# Mutating a minibinder against a Bacillales MmcQ/YjbR protein

The starting design is a 63-residue minibinder that lays its third helix across strands and loops of the target, an MmcQ/YjbR family DNA-binding protein from Bacillales. All structures and binding outcomes here come from computation, with nothing measured.

Target sequence: MVHEQISSIESLKMVAAVRELAMRLPEVTEQVDAFGHTSFRVNDKPFVILGEGGTEGPSFSVKVLKTTQEILLAQEHFYKTPYIGHHGWVSILDKNVTSYDEIEDYIREGYMCAAPKRLVKQLQHLP

Starting design: GNMTFDELIREMGKGETEAEAVAAHDIIIAQNGDRMSEDEKEYAAIKKFLFVERVKRRQAAAQ

Predicted starting complex, target first:
């Protein structure tokens, strides 16, 4: 009871934080499709995906540089996203996230990977 | 005629086992991949990941 509520609260905080951080970036849109799957996109390219996590609970997935992917996959809780990991995707279960600042860094990196050069240059000059 | 991209994604969602979800994606790519953009194919692979997750969750809930 209390344990489930705490886990649910932490997952809700994670989703809210991801939405806020992603939606601050220029021209980002949130898509919830007909199946209820949520992604954050720029130029219609997804860079963050909120997953159901199979039997383990909700997950956060982000597309990062291959060098960042290698670093993250060496850590305990990050895993290569099935079927799309060769495109630079990594995942972590919401319950295992310990740093929202770190998540912000990955969201920004994912955005920089997906965004057209125009927006990348624009972001580099924002205060 | 040819199915729209949205119709192709809908068909991918019909698998009820992990093997069926994987096969649904793979068949669609085999039959339609030459007329899909790289972005469309990447999105389809993302949906494969998400549909497999959903099927695994449903199977676990049924036990």
């Amino acid at each position: 009871m209390v344990h489930e509520q705490i886990s649910s609260i932490e997952s809700l905080k994670m989703v809210a934080a991801v939405r806020e951080l992603a939606m601050r970036l220029p021209e980002v849109t949130e898509q919830v499709d007909a199946f209820g799957h949520t992604s954050f996109r720029v130029n219609d390219k997804p860079f963050v995906i909120l997953g159901e996590g199979g039997t383990e609970g909700p997950s956060f997935s982000v597309k990062v540089l291959k060098t960042t992917q290698e670093i993250l996959l060496a850590q305990e809780h990050f895993y290569k996203t099935p079927y799309i990991g060769h495109h630079g995707w990594v995942s972590i279960l919401d319950k295992n996230v310990t740093s929202y600042d770190e998540i912000e860094d990955y969201i920004r990196e994912g955005y920089m990977c997906a965004a057209p050069k125009r927006l990348v240059k624009q972001l580099q000059h924002l205060p | 005629g040819n199915m729209t991209f949205d119709e192709l994604i809908r068909e991918m969602g019909k698998g009820e086992t992990e093997a069926e979800a994987v096969a649904a994606h793979d068949i669609i790519i085999a039959q339609n991949g030459d007329r899909m953009s790289e972005d469309e194919k990447e999105y389809a692979a993302i949906k494969k990941f998400l549909f497999v997750e959903r099927v695994k969750r449903r199977q676990a809930a049924a036990q």

Early in helix 3, binder E42 forms a salt bridge with target K63 and a hydrogen bond to target W89. Midway, binder I46, F49 and L50 cover a largely nonpolar surface that includes target I49, P82 and I84. Farther along, binder R54 meets target F35, H37 and E52.

Each candidate is made from, and compared with, the parent sequence, meaning the best design so far. Mutations always refer to the binder.

## R54Y

Problem: What happens when tyrosine replaces this helix 3 arginine?

Solution: R54Y gives higher predicted affinity and joins the parent sequence. Arginine hydrogen-bonds to target H37 and the F35 backbone and pairs with target E52, whereas tyrosine rests against target F35. Binder R57 takes over the backbone bond, and binder Y43 and F49 gain packing, although binder K47 and V22 lose contacts. Aromatic packing and these adjustments may outweigh the lost polar bonds.

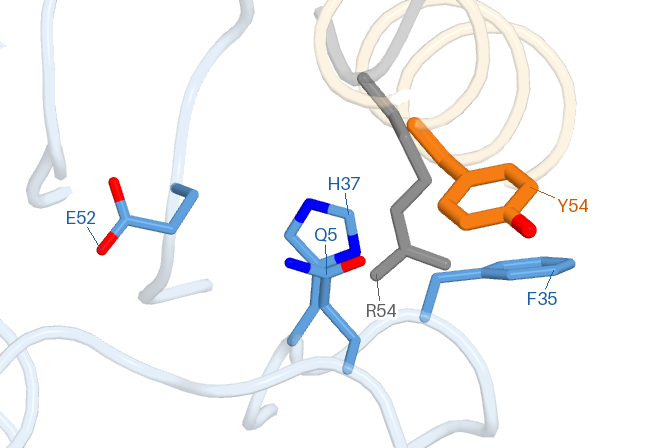
R54Y, with the old side chain gray, the new one orange, and target Q5, F35, H37 and E52 blue. Dashes in these pictures mark polar contacts in a single prediction; the text follows the consensus of the predictions, so the two can differ.

## E42L

Problem: Can leucine stand in for the glutamate early in helix 3?

Solution: E42L is predicted to be harmful and is dropped. Glutamate pairs with target K63, hydrogen-bonds to W89 and lies against H87. The candidate cannot be placed reliably, plausibly because leucine offers neither a charge nor a hydrogen-bond acceptor.

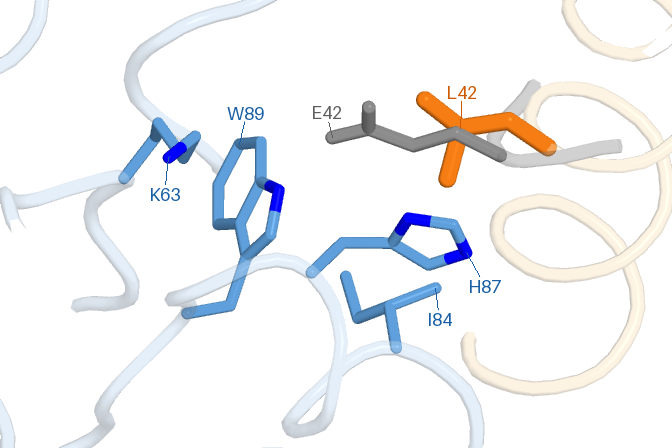
E42L beside target K63, I84, H87 and W89.

## L50H

Problem: How does a polar ring fare in the middle of helix 3?

Solution: L50H leaves predicted affinity about the same, and the parent sequence keeps leucine. Both side chains touch target H37, and histidine adds contact with target I49 and a hydrogen bond to target D33. The cost of stripping water from histidine may cancel those gains.

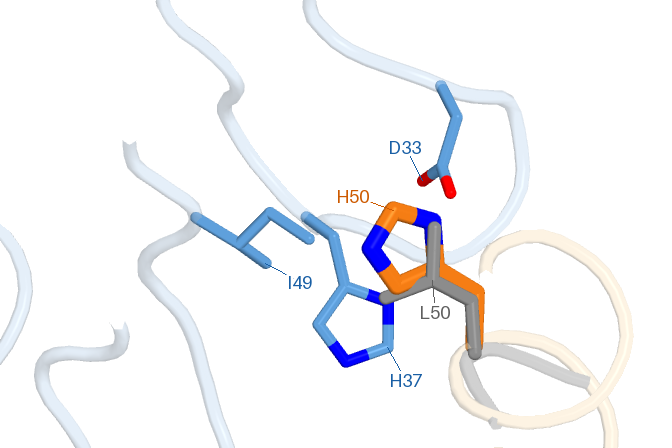
L50H with target D33, H37 and I49.

## E42S/L50I

Problem: What do a small serine and a branched isoleucine do together in helix 3?

Solution: Predicted affinity is far lower with E42S/L50I, so neither is kept. No dependable binding position emerges. Serine cannot reproduce the salt bridge to target K63, and isoleucine may fit differently against target H37, but their effects cannot be separated.

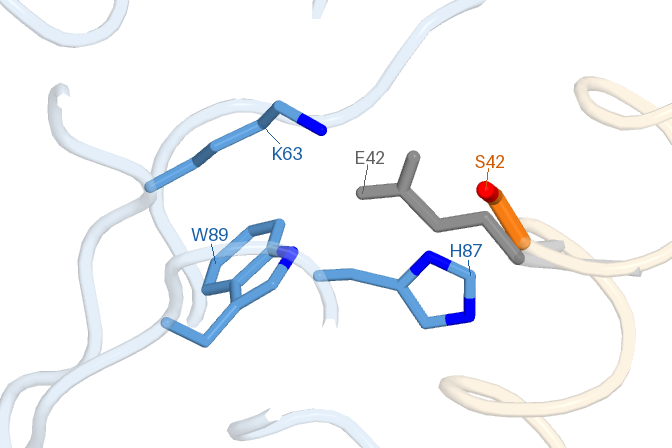
E42S, overlaid on the parent's pose, near target K63, H87 and W89.

## E42K

Problem: What follows from reversing the charge at binder position 42?

Solution: E42K is predicted to be very harmful and is discarded. Its placement on the target is uncertain. Lysine would put a positive charge where glutamate pairs with target K63, and that repulsion could explain why it fares worse than neutral leucine.

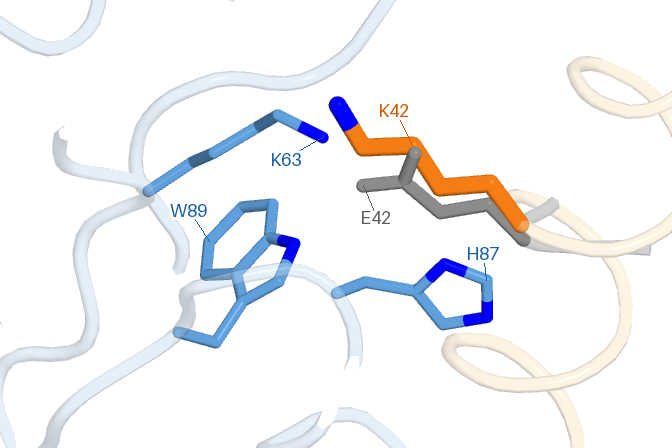
E42K, overlaid on the parent's pose, with target K63, H87 and W89.

## E42W/I46V/K56Q

Problem: How does helix 3 respond to tryptophan, valine and glutamine at these positions?

Solution: E42W/I46V/K56Q has far lower predicted affinity, and the parent sequence stands. There is no trustworthy complex to inspect. Tryptophan removes the charge facing target K63, while valine shortens a side chain nestled among target P46, I49, I84 and W89. Either seems a likelier cause than the change to binder K56, which only grazes target G54 and T55.

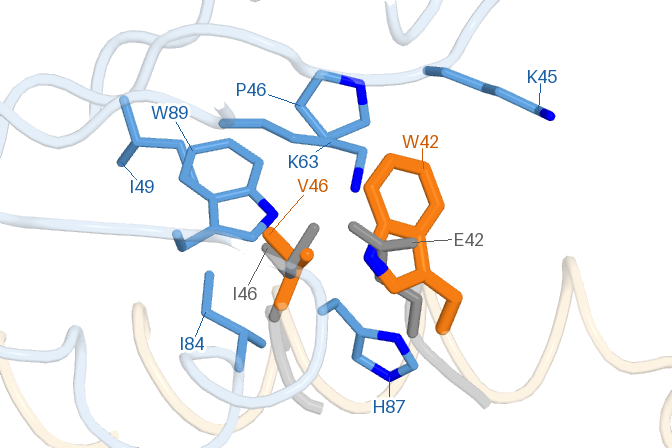
E42W and I46V among target P46, I49, K63, I84, H87 and W89.

## F49W/A62Q

Problem: What comes of a larger ring midway along helix 3 and a glutamine near its end?

Solution: F49W/A62Q makes predicted affinity far higher, and both mutations carry forward. Tryptophan keeps phenylalanine's contacts with target T81, P82 and Y83 and extends to target I49 and I84. Binder Y43 also gains a hydrogen bond to target R41, and binder L50 reaches target I49. Position 62 makes no lasting contact before or after, so fuller packing by tryptophan is the likely explanation, though it is not tested alone.

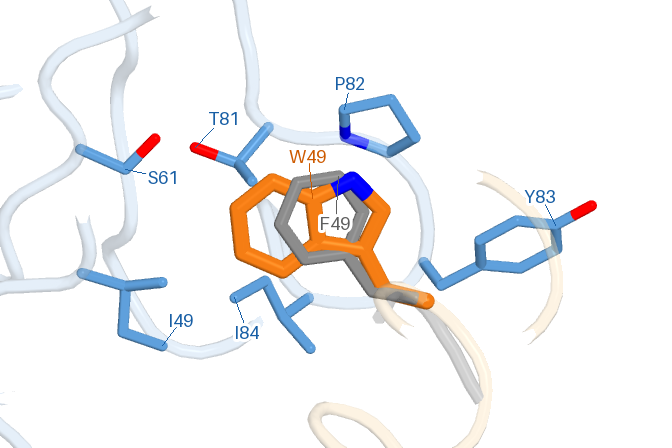
F49W with target I49, S61, T81, P82, Y83 and I84.

## N2P/Y43N

Problem: What is the effect of proline in the opening loop and asparagine in helix 3?

Solution: N2P/Y43N lowers predicted affinity and is set aside. Binder position 2 stays off the interface. Tyrosine hydrogen-bonds to target R41 and lies against it and P46, whereas the shorter asparagine merely brushes P46. Binder I46 also loses target P46 and W89, suggesting that the neighboring packing loosens.

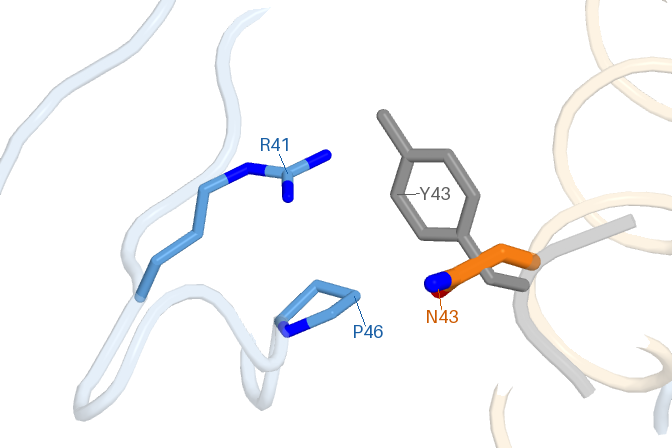
Y43N beside target R41 and P46.

## E38I/Y54S

Problem: How do isoleucine early in helix 3 and serine farther along affect the design?

Solution: E38I/Y54S is predicted to be strongly harmful and is not adopted. The candidate finds no convincing position on the target. In the parent, binder E38 only skims target H87, while binder Y54 rests on target V2 and F35. Losing that ring is a plausible cause, but isoleucine may contribute.

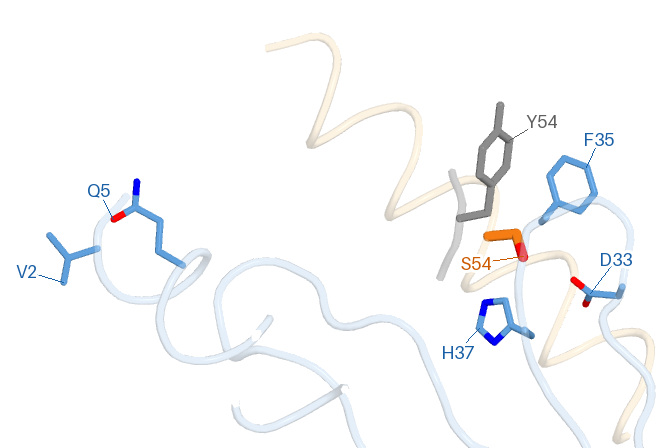
Y54S with target V2, Q5, D33, F35 and H37.

## N2P

Problem: What does the loop proline do on its own?

Solution: N2P is predicted to be harmless but brings no clear gain, so it is left out. Neither residue holds a target contact, and binder K56 slips off target G54. This points to Y43N as the damaging part of N2P/Y43N.

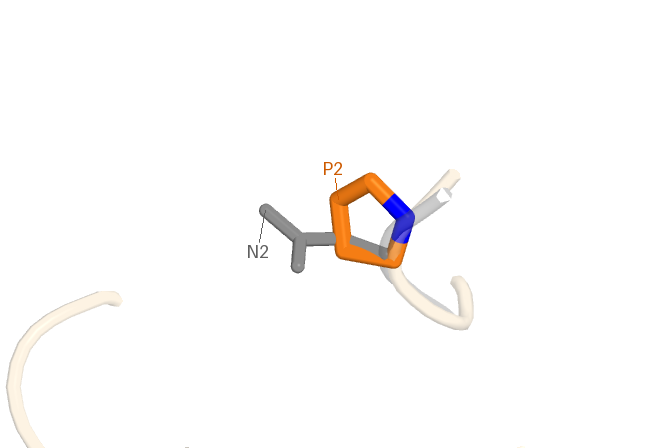
N2P, with no target residue near enough to draw.

## V55L

Problem: Does it matter whether valine or leucine occupies this helix 3 position?

Solution: With V55L, predicted affinity is essentially unchanged, and valine stays. Neither side chain steadily engages the target. Elsewhere, binder E18 and V22 reach target Y83, while binder Y43 loses packing against target R41.

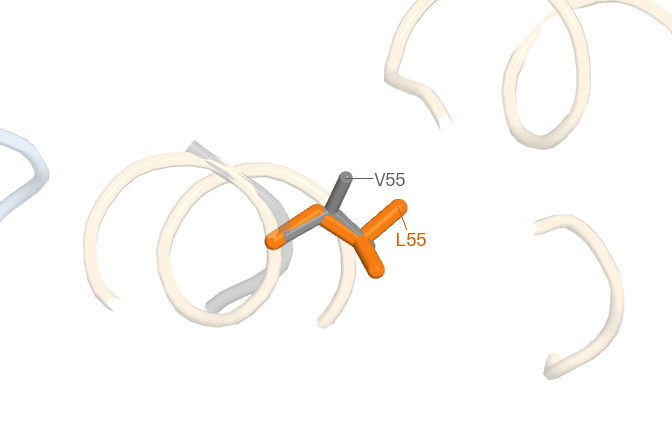
V55L, with no target residue within drawing range.

## A21I/I28Y/K48L

Problem: What results from larger side chains in helix 2 and leucine for lysine in helix 3?

Solution: A21I/I28Y/K48L is predicted to be helpful and becomes the parent sequence. Binder positions 21 and 28 remain off the interface. Leucine touches target Y83 as lysine does, perhaps giving the ring a better nonpolar partner. Binder E18 and V22 also engage Y83, but they do so in V55L without benefit, and binder L50 and K56 lose some packing. The contacts do not fully explain the gain, and no single mutation can take credit.

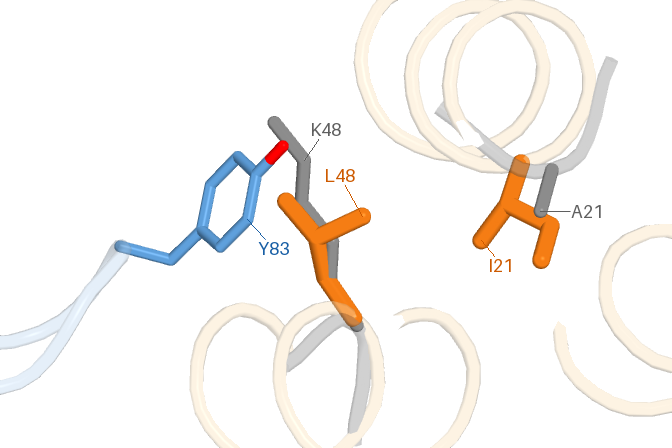
K48L and A21I, shown with target Y83.

## E42S/Y43E

Problem: Can the negative charge move one position along helix 3?

Solution: E42S/Y43E has lower predicted affinity and is dropped. Serine still touches target H87 but loses the bonds to K63 and W89. The new glutamate forms a salt bridge with target R41, giving up tyrosine's packing against target P46, and binder I46 loses target W89. The new charge pair apparently cannot repay these losses.

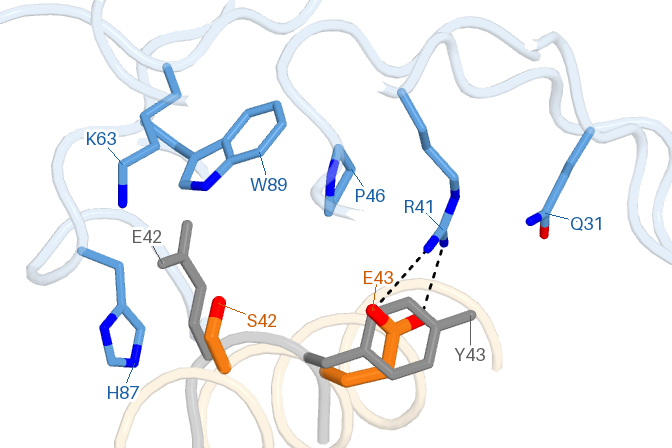
E42S and Y43E with target R41, P46, K63, H87 and W89.

## E18N

Problem: What if this helix 2 glutamate becomes a shorter, neutral asparagine?

Solution: Predicted affinity falls with E18N, so glutamate remains. It hydrogen-bonds to target Y83, whereas asparagine holds no steady contact, probably for lack of reach. Binder E53 and R57 also lose packing against target G53 and G54, respectively.

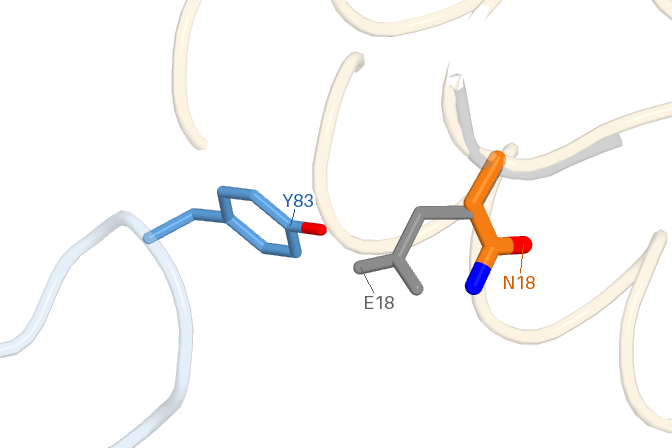
E18N near target Y83.

## F51L/R57N/A60S

Problem: How does the later part of helix 3 take to leucine, asparagine and serine?

Solution: F51L/R57N/A60S is predicted to be very harmful and goes no further. Leucine preserves the contact with target F35, and serine loses only a faint touch on target T55. Binder R57, however, hydrogen-bonds to the target backbone at F35 and G53 and lies along E52 and G54, while asparagine scarcely reaches that glycine loop. This loss is the leading suspect, though it is not isolated.

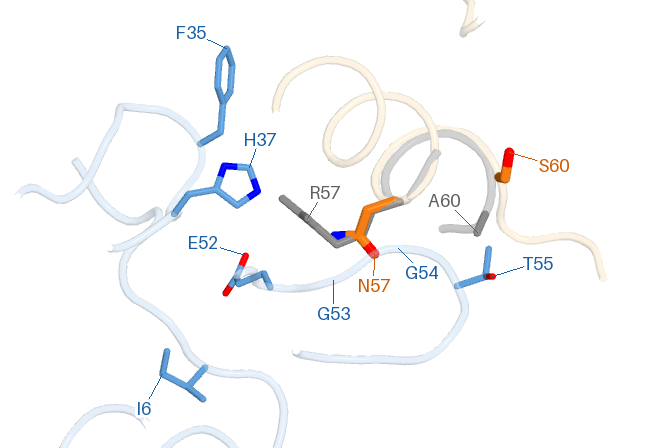
R57N and A60S with target F35, E52, G53, G54 and T55.

## E38P/W49F/E53R

Problem: What do a proline, a smaller ring and a charge reversal do in helix 3?

Solution: E38P/W49F/E53R yields much lower predicted affinity, leaving the parent sequence in place. Proline, like glutamate, hardly meets target H87. Phenylalanine loses target Y83. Arginine trades contacts with target G53 and G54 for hydrogen bonds to target H37, S59 and the G51 and E52 backbone. The smaller ring may be costly, consistent with F49W/A62Q, and the new bonds do not rescue the combination.

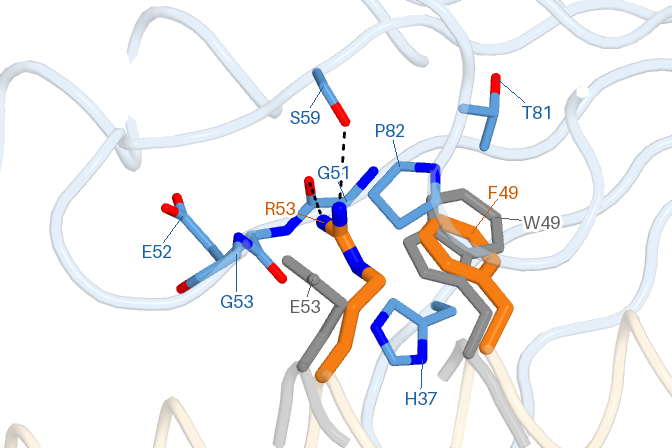
W49F and E53R with target H37, G51, E52, S59, T81 and P82.

## E18Y

Problem: Can a tyrosine in helix 2 serve as the partner for target Y83?

Solution: E18Y sends predicted affinity far lower and is rejected. A glancing contact with target Y83 replaces glutamate's hydrogen bond. Both replacements at this position lose that bond, suggesting it matters, but the contacts do not explain why tyrosine costs more than asparagine.

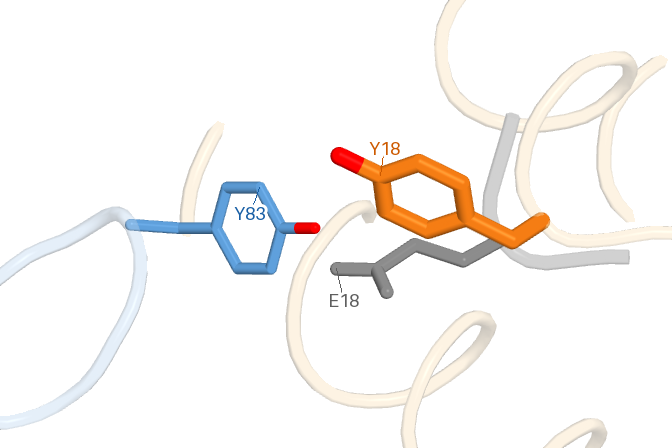
E18Y beside target Y83.

## A45Y/L50T/V52I

Problem: What happens when tyrosine, threonine and isoleucine reshape the middle of helix 3?

Solution: A45Y/L50T/V52I is predicted to be highly harmful and is not kept. Alanine lightly touches target Y83 and I84, whereas tyrosine leans on target H87. Threonine retains target H37, and isoleucine retains target Y83. These contacts offer no clear cause, though crowding by tyrosine or threonine's weaker preference for helices could contribute.

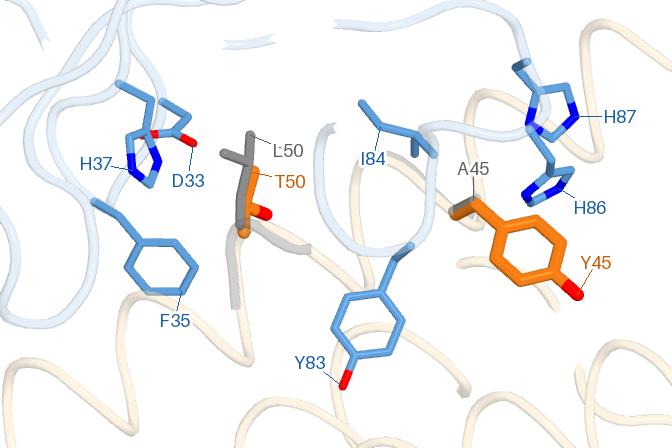
L50T and A45Y with target D33, H37, Y83, I84 and H87.

## A21I/I28Y/K48L/F49W/R54Y/A62Q

The best design overall combines these mutations. Its predicted affinity is far higher than the starting design's, and its interface is modelled with confidence.

Final design: GNMTFDELIREMGKGETEAEIVAAHDIYIAQNGDRMSEDEKEYAAIKLWLFVEYVKRRQAAQQ

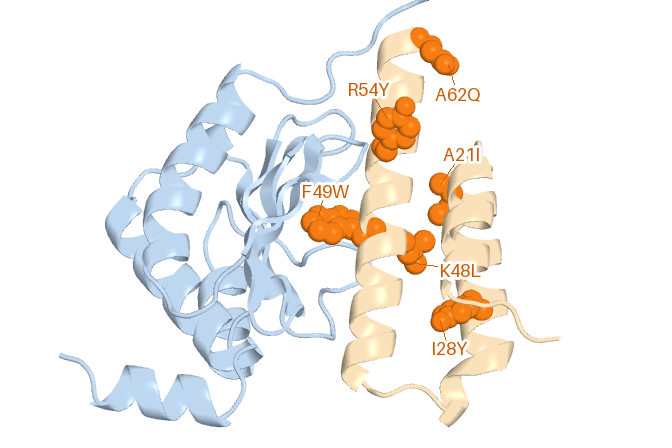
The final complex, with the target pale blue, the binder pale orange and the side chains that differ from the start as orange spheres.

## What this target wants

The predictions favor a helix with a nonpolar center: a large aromatic, binder W49, against target I49 and the T81 to I84 loop, with binder I46 packed alongside. They also favor tyrosines on either side, binder Y43 at target R41 and P46, and binder Y54 at target F35. Around target Y83, the best design places nonpolar V22, L48 and V52.

The preferred polar side chains are long enough to reach specific partners: binder E42 for target K63 and W89, binder E18 for target Y83, and probably binder R57 for the target backbone at F35 and G53.

The predictions argue against removing or reversing the charge at binder position 42, and against asparagine or tyrosine at 18. Candidates that shrink positions 43, 46, 49, 54 or 57 to smaller side chains than the final design's also fare poorly, though always alongside other mutations. An added hydrogen bond or salt bridge does not by itself ensure higher predicted affinity.